Student: The target is a DUF484 family protein from Rhodospirillales, and the binder is a 69-residue miniprotein.
Target sequence: MSSNTTNKKPNKNSVSKKQTGKSISSDDVKKYLQNNPQFLNDNPELLWGIIPPEQNYGDEVIDMQVFILKRIQNELVKYKTREKRLLKAAESNNEVLGRFIKAINMLVGANSIEEVCKIIAVKLPQLFYIELATICIEDKNYAPFQQLDTQITLVEKGSFSSILDNKNQISLRSNIKGNKLVFGSAAQKIRSEALLPLDLGPKKPNALIALGAKKPDEFKPSQETDLLLFFSNVLQKVIQRWID
Starting binder sequence: MSDDDIELLQSGLNFMGRIYEQGDMLKSLSEIISSDEDDEEVDEIVDKYIERQEEVEDILIRLIILMMN

This is the structural model for those sequences.
Amino acid sequence: MSSNTTNKKPNKNSVSKKQTGKSISSDDVKKYLQNNPQFLNDNPELLWGIIPPEQNYGDEVIDMQVFILKRIQNELVKYKTREKRLLKAAESNNEVLGRFIKAINMLVGANSIEEVCKIIAVKLPQLFYIELATICIEDKNYAPFQQLDTQITLVEKGSFSSILDNKNQISLRSNIKGNKLVFGSAAQKIRSEALLPLDLGPKKPNALIALGAKKPDEFKPSQETDLLLFFSNVLQKVIQRWID
Amino acid sequence: MSDDDIELLQSGLNFMGRIYEQGDMLKSLSEIISSDEDDEEVDEIVDKYIERQEEVEDILIRLIILMMN
């Protein structure tokens, strides 16, 4: 009944029908298969272990049948292997997504700017399995953050020109030493980094969130950025709520 | 509603759309692999993805509430 695809072709040859009793002859099996052409389509796993018969119409005909069967078996193995590899990649992506969702939940539920900064500096490295995370503000004297200098990174006005090529663009770098202005004494431990600009609003200082990892390929210029950008957009909205 | 709020909502909806597309693809793969019945890990992966869809929906609702205040 069930077919593997919408384009299944009917079988031409008939096979044996079933016999009652304690034993089944090869003729009974042939007749059953002849009268039930859909059986092997419904049970394709039976084809995977078949040993070709030694007796045949001609060596060329049987050799072609064995060749075709082995080719189908090999294609089925390739197909299953590829699909399991795709599922493994999806599982990995879902784990990464889960880490970002946990971080966003904590940020949306924060009750103060102090809690936001603590989530970034303390929780995010543990959650993302990275070395360091910090909010970086381009104003050493910016009042909302002055009392938080142990949890954030304050830099001089003008420093972002050496930190970011474009203040409005994500910066992903692999196989490097971390930015010393951003990561300070930990910069030598940092082998890859993600720097995401944060817009704090009009008349506010330039800001970014910095993620630093010991692995040289944790962050790569070629990777998808949509999740990091979404995360940074949520973060900047949460910060804006508390500094206004 | 501000232009920044609209952009955040659009980003969240686009993100949700991609999660639903991945969920549809995983359902299709699950149906193919489950007919073999050799690997129950596939069902767990699909179930976790479906749970993720619900979590993302909850985040979007909380973001909407945040933007309304």
The structures here are computed models of target and binder together, and the binding outcomes are predictions drawn from them, not measurements.

Student: Trial 1 is I45R. I45 sits on the binder's helix 2 and rests against the target's E91. Is binding to the target predicted to be worse or better with I45R?

Tutor: Worse, by prediction, so I45 stays. The model can't place R45 reliably, so there are no new contacts to read. Arginine could in principle pair with acidic E91, but the target's L87 is also close by, and a long charged side chain probably suits that mixed patch poorly.

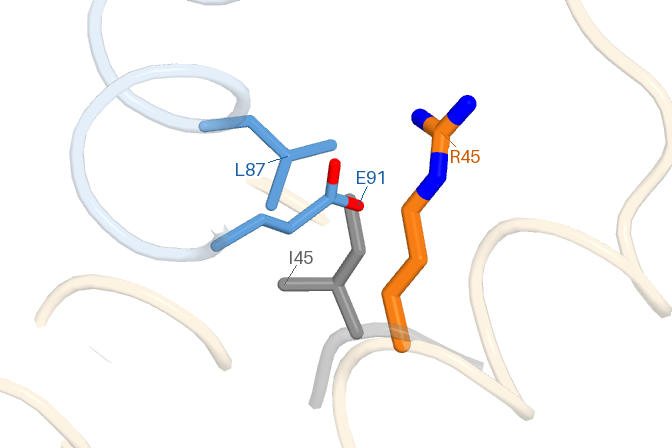
I45R on the binder, with the old side chain gray, the new one orange, and the target's L87 and E91 blue. These views use one predicted model apiece and draw its polar contacts as dashes; the text follows the consensus of the predictions, so the two can differ.

Student: Trial 2 is E55Y, further along helix 2. E55 lies against the target's I101. Is the E55Y variant worth pursuing for binding?

Tutor: No, it is predicted to bind worse, and E55 is kept. Y55 has no dependable position in the model. Tyrosine is much bulkier than glutamate, so crowding is a plausible cause, though the contacts can't confirm it.

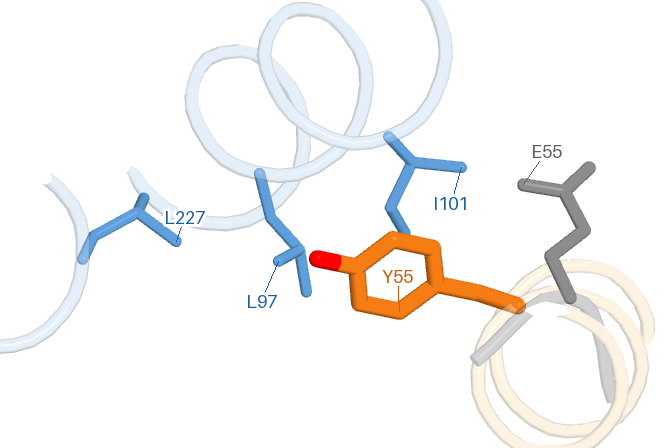
E55Y laid onto the earlier design's pose, with the target's L97, I101 and L227.

Student: Trial 3 is L63F. L63, also on helix 2, touches the target's F230 and V234. Tighter or looser predicted binding after L63F?

Tutor: Looser, according to the prediction, so L63 remains. F63 isn't placed with confidence either. The surroundings are greasy enough for phenylalanine, so polarity is unlikely to be the trouble; the ring's extra size may be.

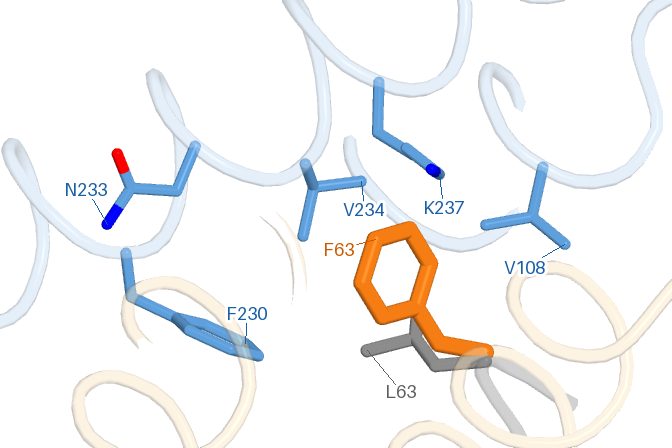
L63F beside the target's V108, F230, N233, V234 and K237.

Student: Trial 4 makes two substitutions together, G12H and I59T. G12, on helix 1, only grazes the target's F230. I59, on helix 2, is in contact with the target's I101, I104 and N105. How would predicted binding shift if the binder took on both?

Tutor: It would likely weaken, so neither is carried forward. Neither new side chain has a trustworthy position. Threonine offers less greasy surface than isoleucine, and histidine is far bulkier than glycine, so either could be to blame. The trial can't separate them.

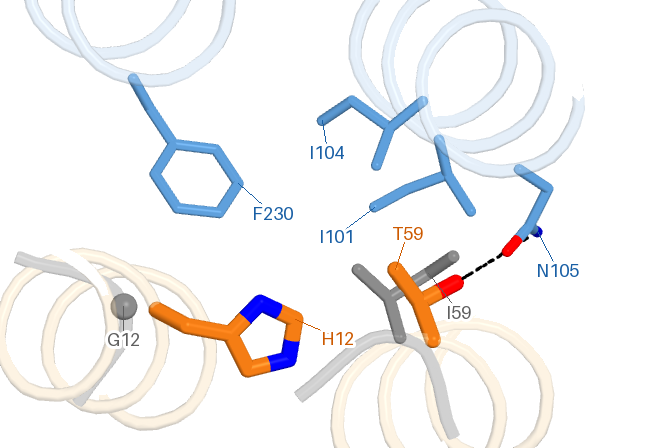
G12H and I59T near the target's I101, I104, N105 and F230.

Student: Trial 5 is D38I, in the loop between the binder's helices. D38 makes no lasting contact with the target. Does D38I make this a weaker binder, as predicted?

Tutor: Not weaker; far stronger, in fact, by prediction. D38I joins the running best. I38 now lies against the target's E83. A likely reason is that the swap removes a negative charge near an acidic residue and adds greasy surface. Elsewhere, S11 gains a hydrogen bond to the target's N233 and a contact with L229, and Q22 gains a hydrogen bond to N93. I45 trades its E91 contact for one with L87, and L63 loses V234.

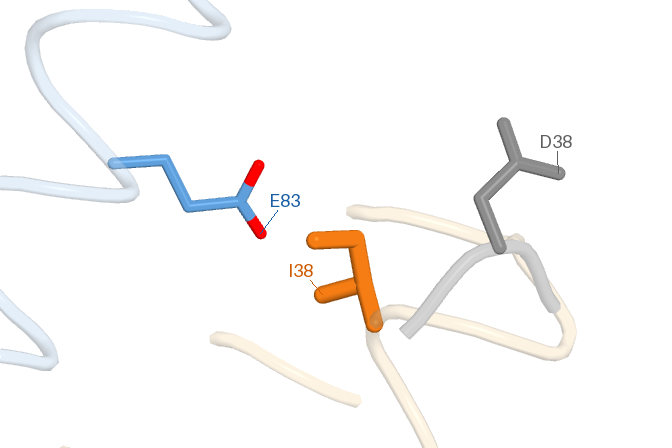
D38I in the binder's loop, with the target's E83.

Student: Trial 6 is Q22F, on helix 1. Q22 now hydrogen-bonds to the target's N93. Is predicted binding worse or better with Q22F?

Tutor: Worse, so Q22 stays in the running best. F22 does find a contact, against the target's A90, but phenylalanine's side chain can't hydrogen-bond to N93. Losing that polar link probably costs more than the new greasy contact returns.

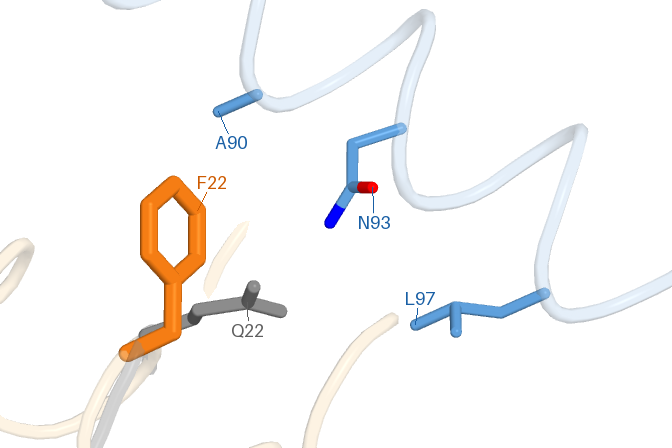
Q22F with the target's A90, N93 and L97.

Student: Trial 7 is L8N, near the start of helix 1. L8 touches four target residues: F230, N233, V234 and K237. Is the L8N variant worth pursuing for binding?

Tutor: No, it is predicted to bind far worse, and L8 is retained. N8 has no settled position in the model. Asparagine is smaller and polar, so it probably gives up the greasy contact that leucine makes with F230 and V234.

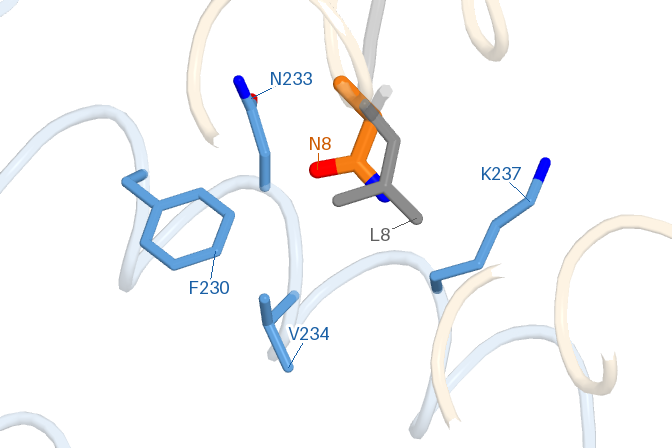
L8N facing the target's F230, N233, V234 and K237.

Student: Trial 8 is R52K, on helix 2. R52's side chain hydrogen-bonds to both the side chain and the backbone of the target's N94, and it lies along N94, L97, G98 and I101. Tighter or looser predicted binding?

Tutor: Neither, really; the prediction is about the same, and R52 stays. K52 keeps a hydrogen bond to N94 and its contacts with N94, G98 and I101, while losing the backbone bond and L97. Lysine is also long and positively charged, which probably preserves enough of the interaction.

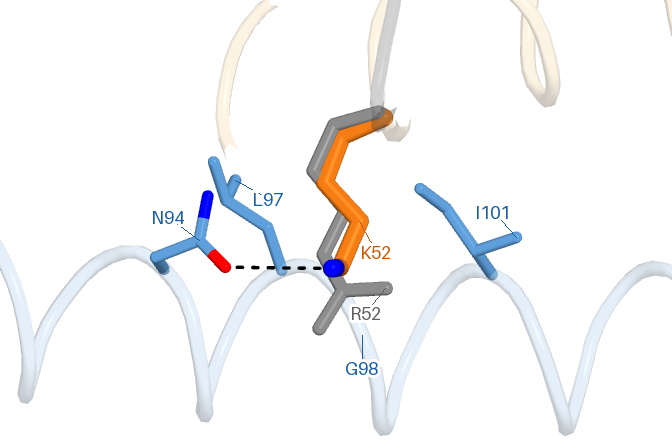
R52K with the target's N94, L97, G98 and I101.

Student: Trial 9 returns to position 45 with I45L. In the running best, I45 touches the target's L87. How would predicted binding shift if the binder took on I45L?

Tutor: It would probably strengthen, and I45L is carried forward. L45 contacts the target's A90 and E91 instead of L87. Leucine is the same size as isoleucine but differently branched, so the gain may come from a better fit rather than from more greasy surface.

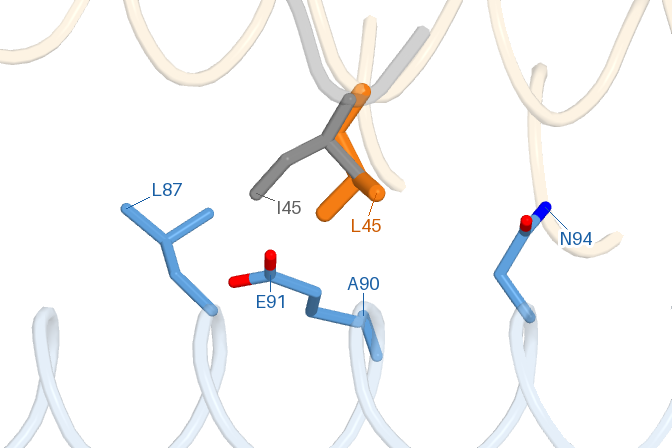
I45L with the target's L87, A90, E91 and N94.

Student: Trial 10 is E55Y again, now on the improved binder. E55 still rests against the target's I101. Does it make this a weaker binder, as predicted?

Tutor: Yes, a far weaker binder by prediction, so E55 is kept. Y55 again has no reliable position. Bulk remains the likeliest explanation, since the same swap is also unfavorable on the starting design.

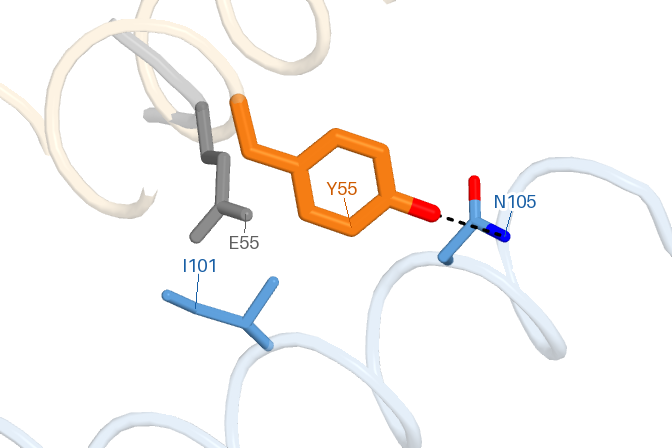
E55Y on the improved binder, with the target's I101 and N105.

Student: Trial 11 pairs I33Y, at the end of helix 1, with L66F, near the end of helix 2. I33 touches the target's E83, and L66 touches R241. Is predicted binding worse or better with both?

Tutor: Neither; it is about unchanged, and the running best keeps I33 and L66. Y33 reaches the target's Y79 as well as E83. F66 spreads over K237, V238 and R241, with a backbone hydrogen bond to R241. Several neighbors gain contacts too, yet the prediction doesn't improve, and the contacts don't say why.

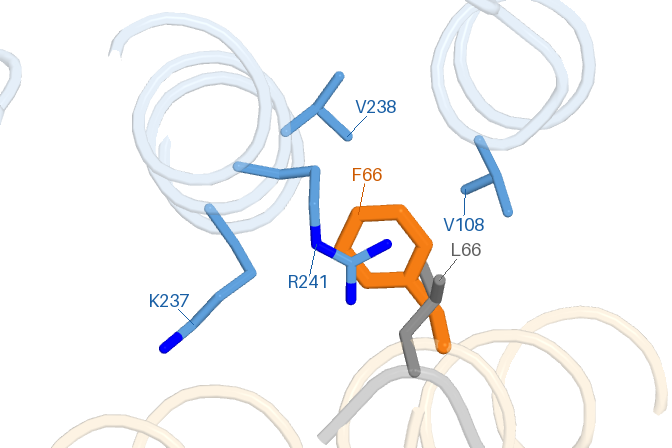
L66F with the target's V108, K237, V238 and R241.

Student: Trial 12 is R62K, on helix 2. R62 hydrogen-bonds to the target's N105 and lies against V108. Is the R62K variant worth pursuing for binding?

Tutor: Not for binding; the prediction is about the same, so R62 stays. K62 makes the same two contacts, which probably explains the tie: both side chains are long, positive and able to hydrogen-bond.

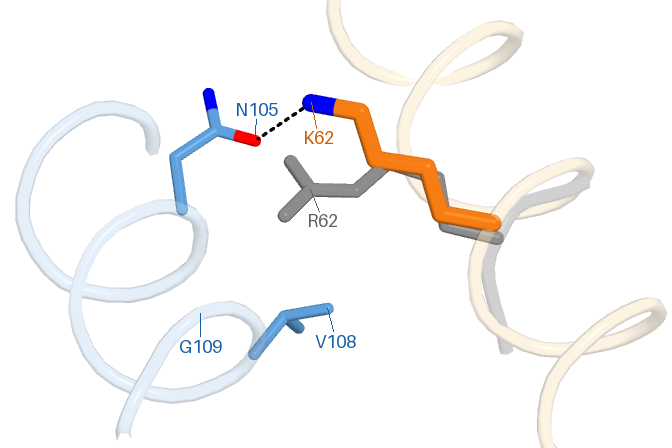
R62K with the target's N105, V108 and G109.

Student: Trial 13 joins D4S, near the start of helix 1, with S34F, in the loop. D4 sits close to the target's D199, negative beside negative, while S34 has no steady contact. Tighter or looser predicted binding?

Tutor: Tighter, by prediction, and both substitutions are carried forward. S4 touches nothing lasting, but the like charges no longer face each other. F34 lies against the target's E83 and L86, and neighboring S35 gains hydrogen bonds to E83 from its backbone and side chain. I33 loses E83 and I38 loses L87. Charge relief and added greasy contact could both help, but the trial can't divide the credit.

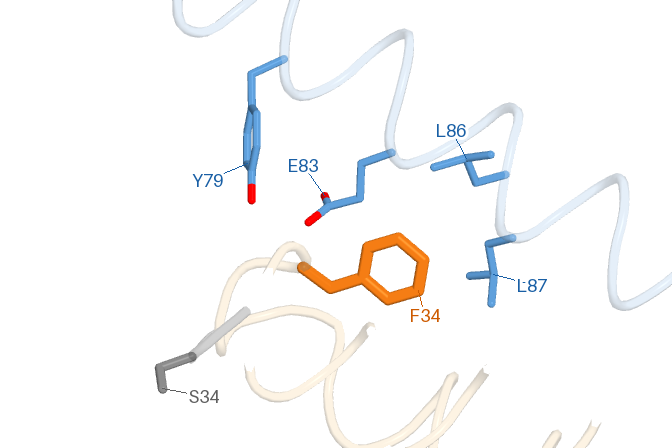
S34F in the binder's loop, with the target's Y79, E83, L86 and L87.

Student: Trial 14 repeats R62K on this newer binder. R62 still holds the target's N105 and V108. How would predicted binding shift?

Tutor: It would probably not shift, so R62 remains. K62 once more keeps both contacts, in line with the idea that this spot needs a long, positive side chain more than arginine in particular.

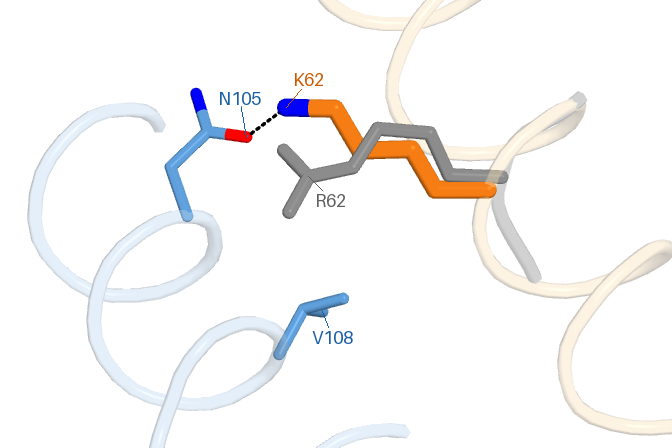
R62K on the newer binder, with the target's N105 and V108.

Student: Trial 15 combines R18K on helix 1 with E41R on helix 2. R18 forms salt bridges with the target's E224 and D226 and rests on E224. E41 touches L87. Does the pair make a weaker binder, as predicted?

Tutor: Yes, a weaker one by prediction, so R18 and E41 stay. Yet K18 keeps both salt bridges, and R41 keeps L87 while adding a salt bridge to the target's E91. The edited positions therefore don't explain the result. Losses elsewhere may: S35's side-chain hydrogen bond to E83, E37's salt bridge with K80, and I59's contact with F230. Which substitution is responsible stays open.

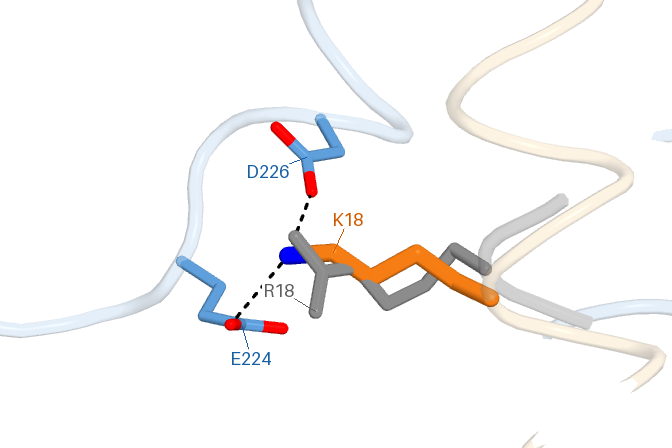
R18K with the target's E224 and D226.

Student: Trial 16 is Y49I, on helix 2. Y49's side chain hydrogen-bonds to the target's N93 and to the backbone of A90, and its ring covers N94 and L97. Is predicted binding worse or better with Y49I?

Tutor: Far worse, so Y49 is kept. I49 has only a faint touch on N94. Isoleucine can't make tyrosine's hydrogen bonds and lacks its broad ring, which probably accounts for much of the drop. F34 also loses E83 and L86.

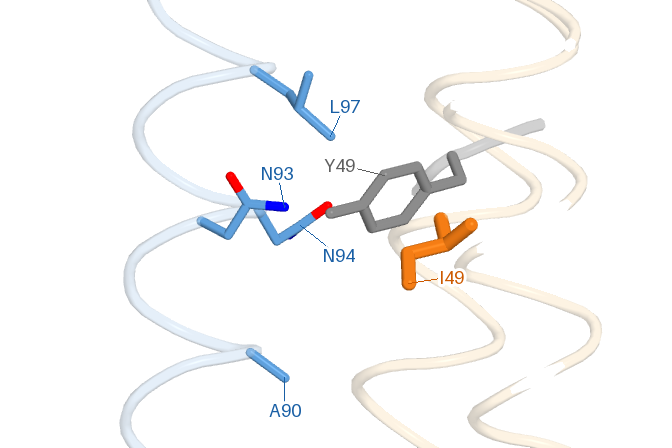
Y49I with the target's A90, N93, N94 and L97.

Student: Trial 17 is N14T, on helix 1. N14 just reaches the target's D226. Is the N14T variant worth pursuing for binding?

Tutor: Not for binding; it is predicted to be about the same, and N14 stays. T14 has the same slight contact with D226. Swapping one small polar side chain for another at the edge probably matters little.

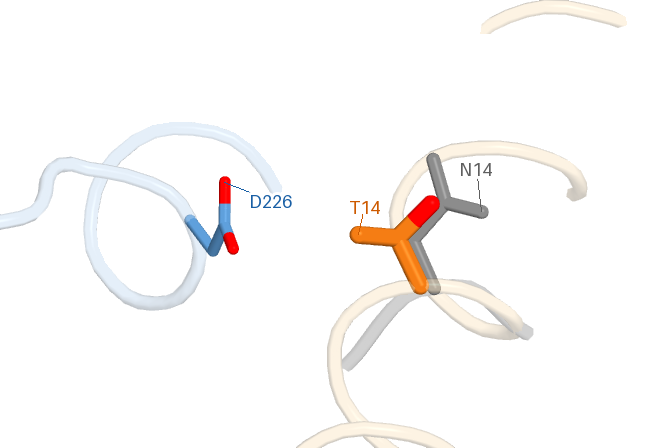
N14T with the target's D226.

Student: Trial 18 is L60Q, on helix 2. L60 lies against the target's F230. Tighter or looser predicted binding?

Tutor: Looser, and by a large margin, so L60 stays. Q60 has no lasting contact with the target, and I59 loses F230 as well. A polar side chain is probably a poor partner for that aromatic ring.

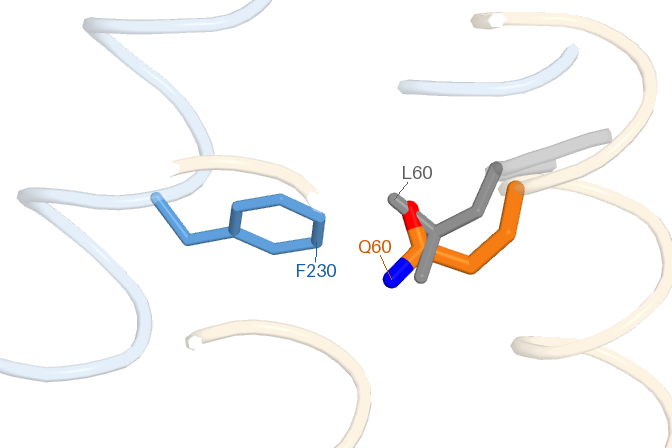
L60Q with the target's F230.

Student: Which design is the overall best, then?

Tutor: The running best after trial 13, carrying D4S, S34F, D38I and I45L. It is predicted to bind far better than the starting design.
Final binder sequence: MSDSDIELLQSGLNFMGRIYEQGDMLKSLSEIIFSDEIDEEVDELVDKYIERQEEVEDILIRLIILMMN

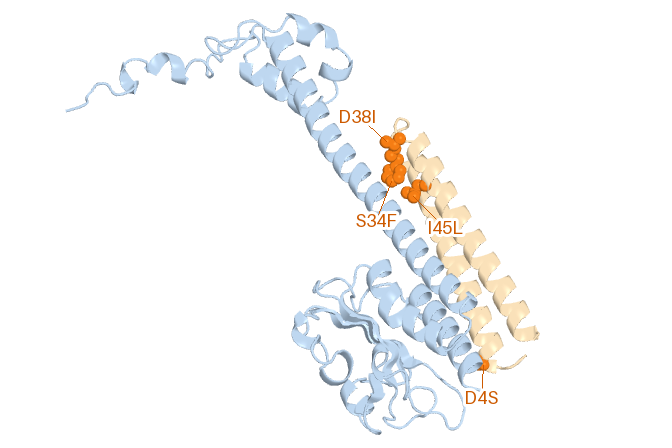
The whole final complex, target pale blue and binder pale orange, with the side chains that differ from the start as orange spheres.

Student: What does this target want from a binder?

Tutor: The predictions favor greasy side chains facing F230: leucine at 8, 60 and 63, where asparagine, glutamine and phenylalanine respectively do worse. At 45, leucine is favored over isoleucine, and arginine is disfavored. Isoleucine at 38 suits the stretch by E83; phenylalanine at 34 seems to as well, though it was tested only alongside D4S.

Polar partners matter too. Tyrosine at 49 and glutamine at 22 serve the stretch around A90 and N93, and greasy replacements do worse. Positions 52 and 62 want a long, positive side chain, arginine or lysine, near N94 and N105. A positive residue at 18 matches acidic E224 and D226, though its one test was paired with another change.

The predictions advise against tyrosine at 55, and against polar swaps where leucine meets F230. Negative charge near E83 or D199 also looks unwise, though the D199 case rests on a paired trial.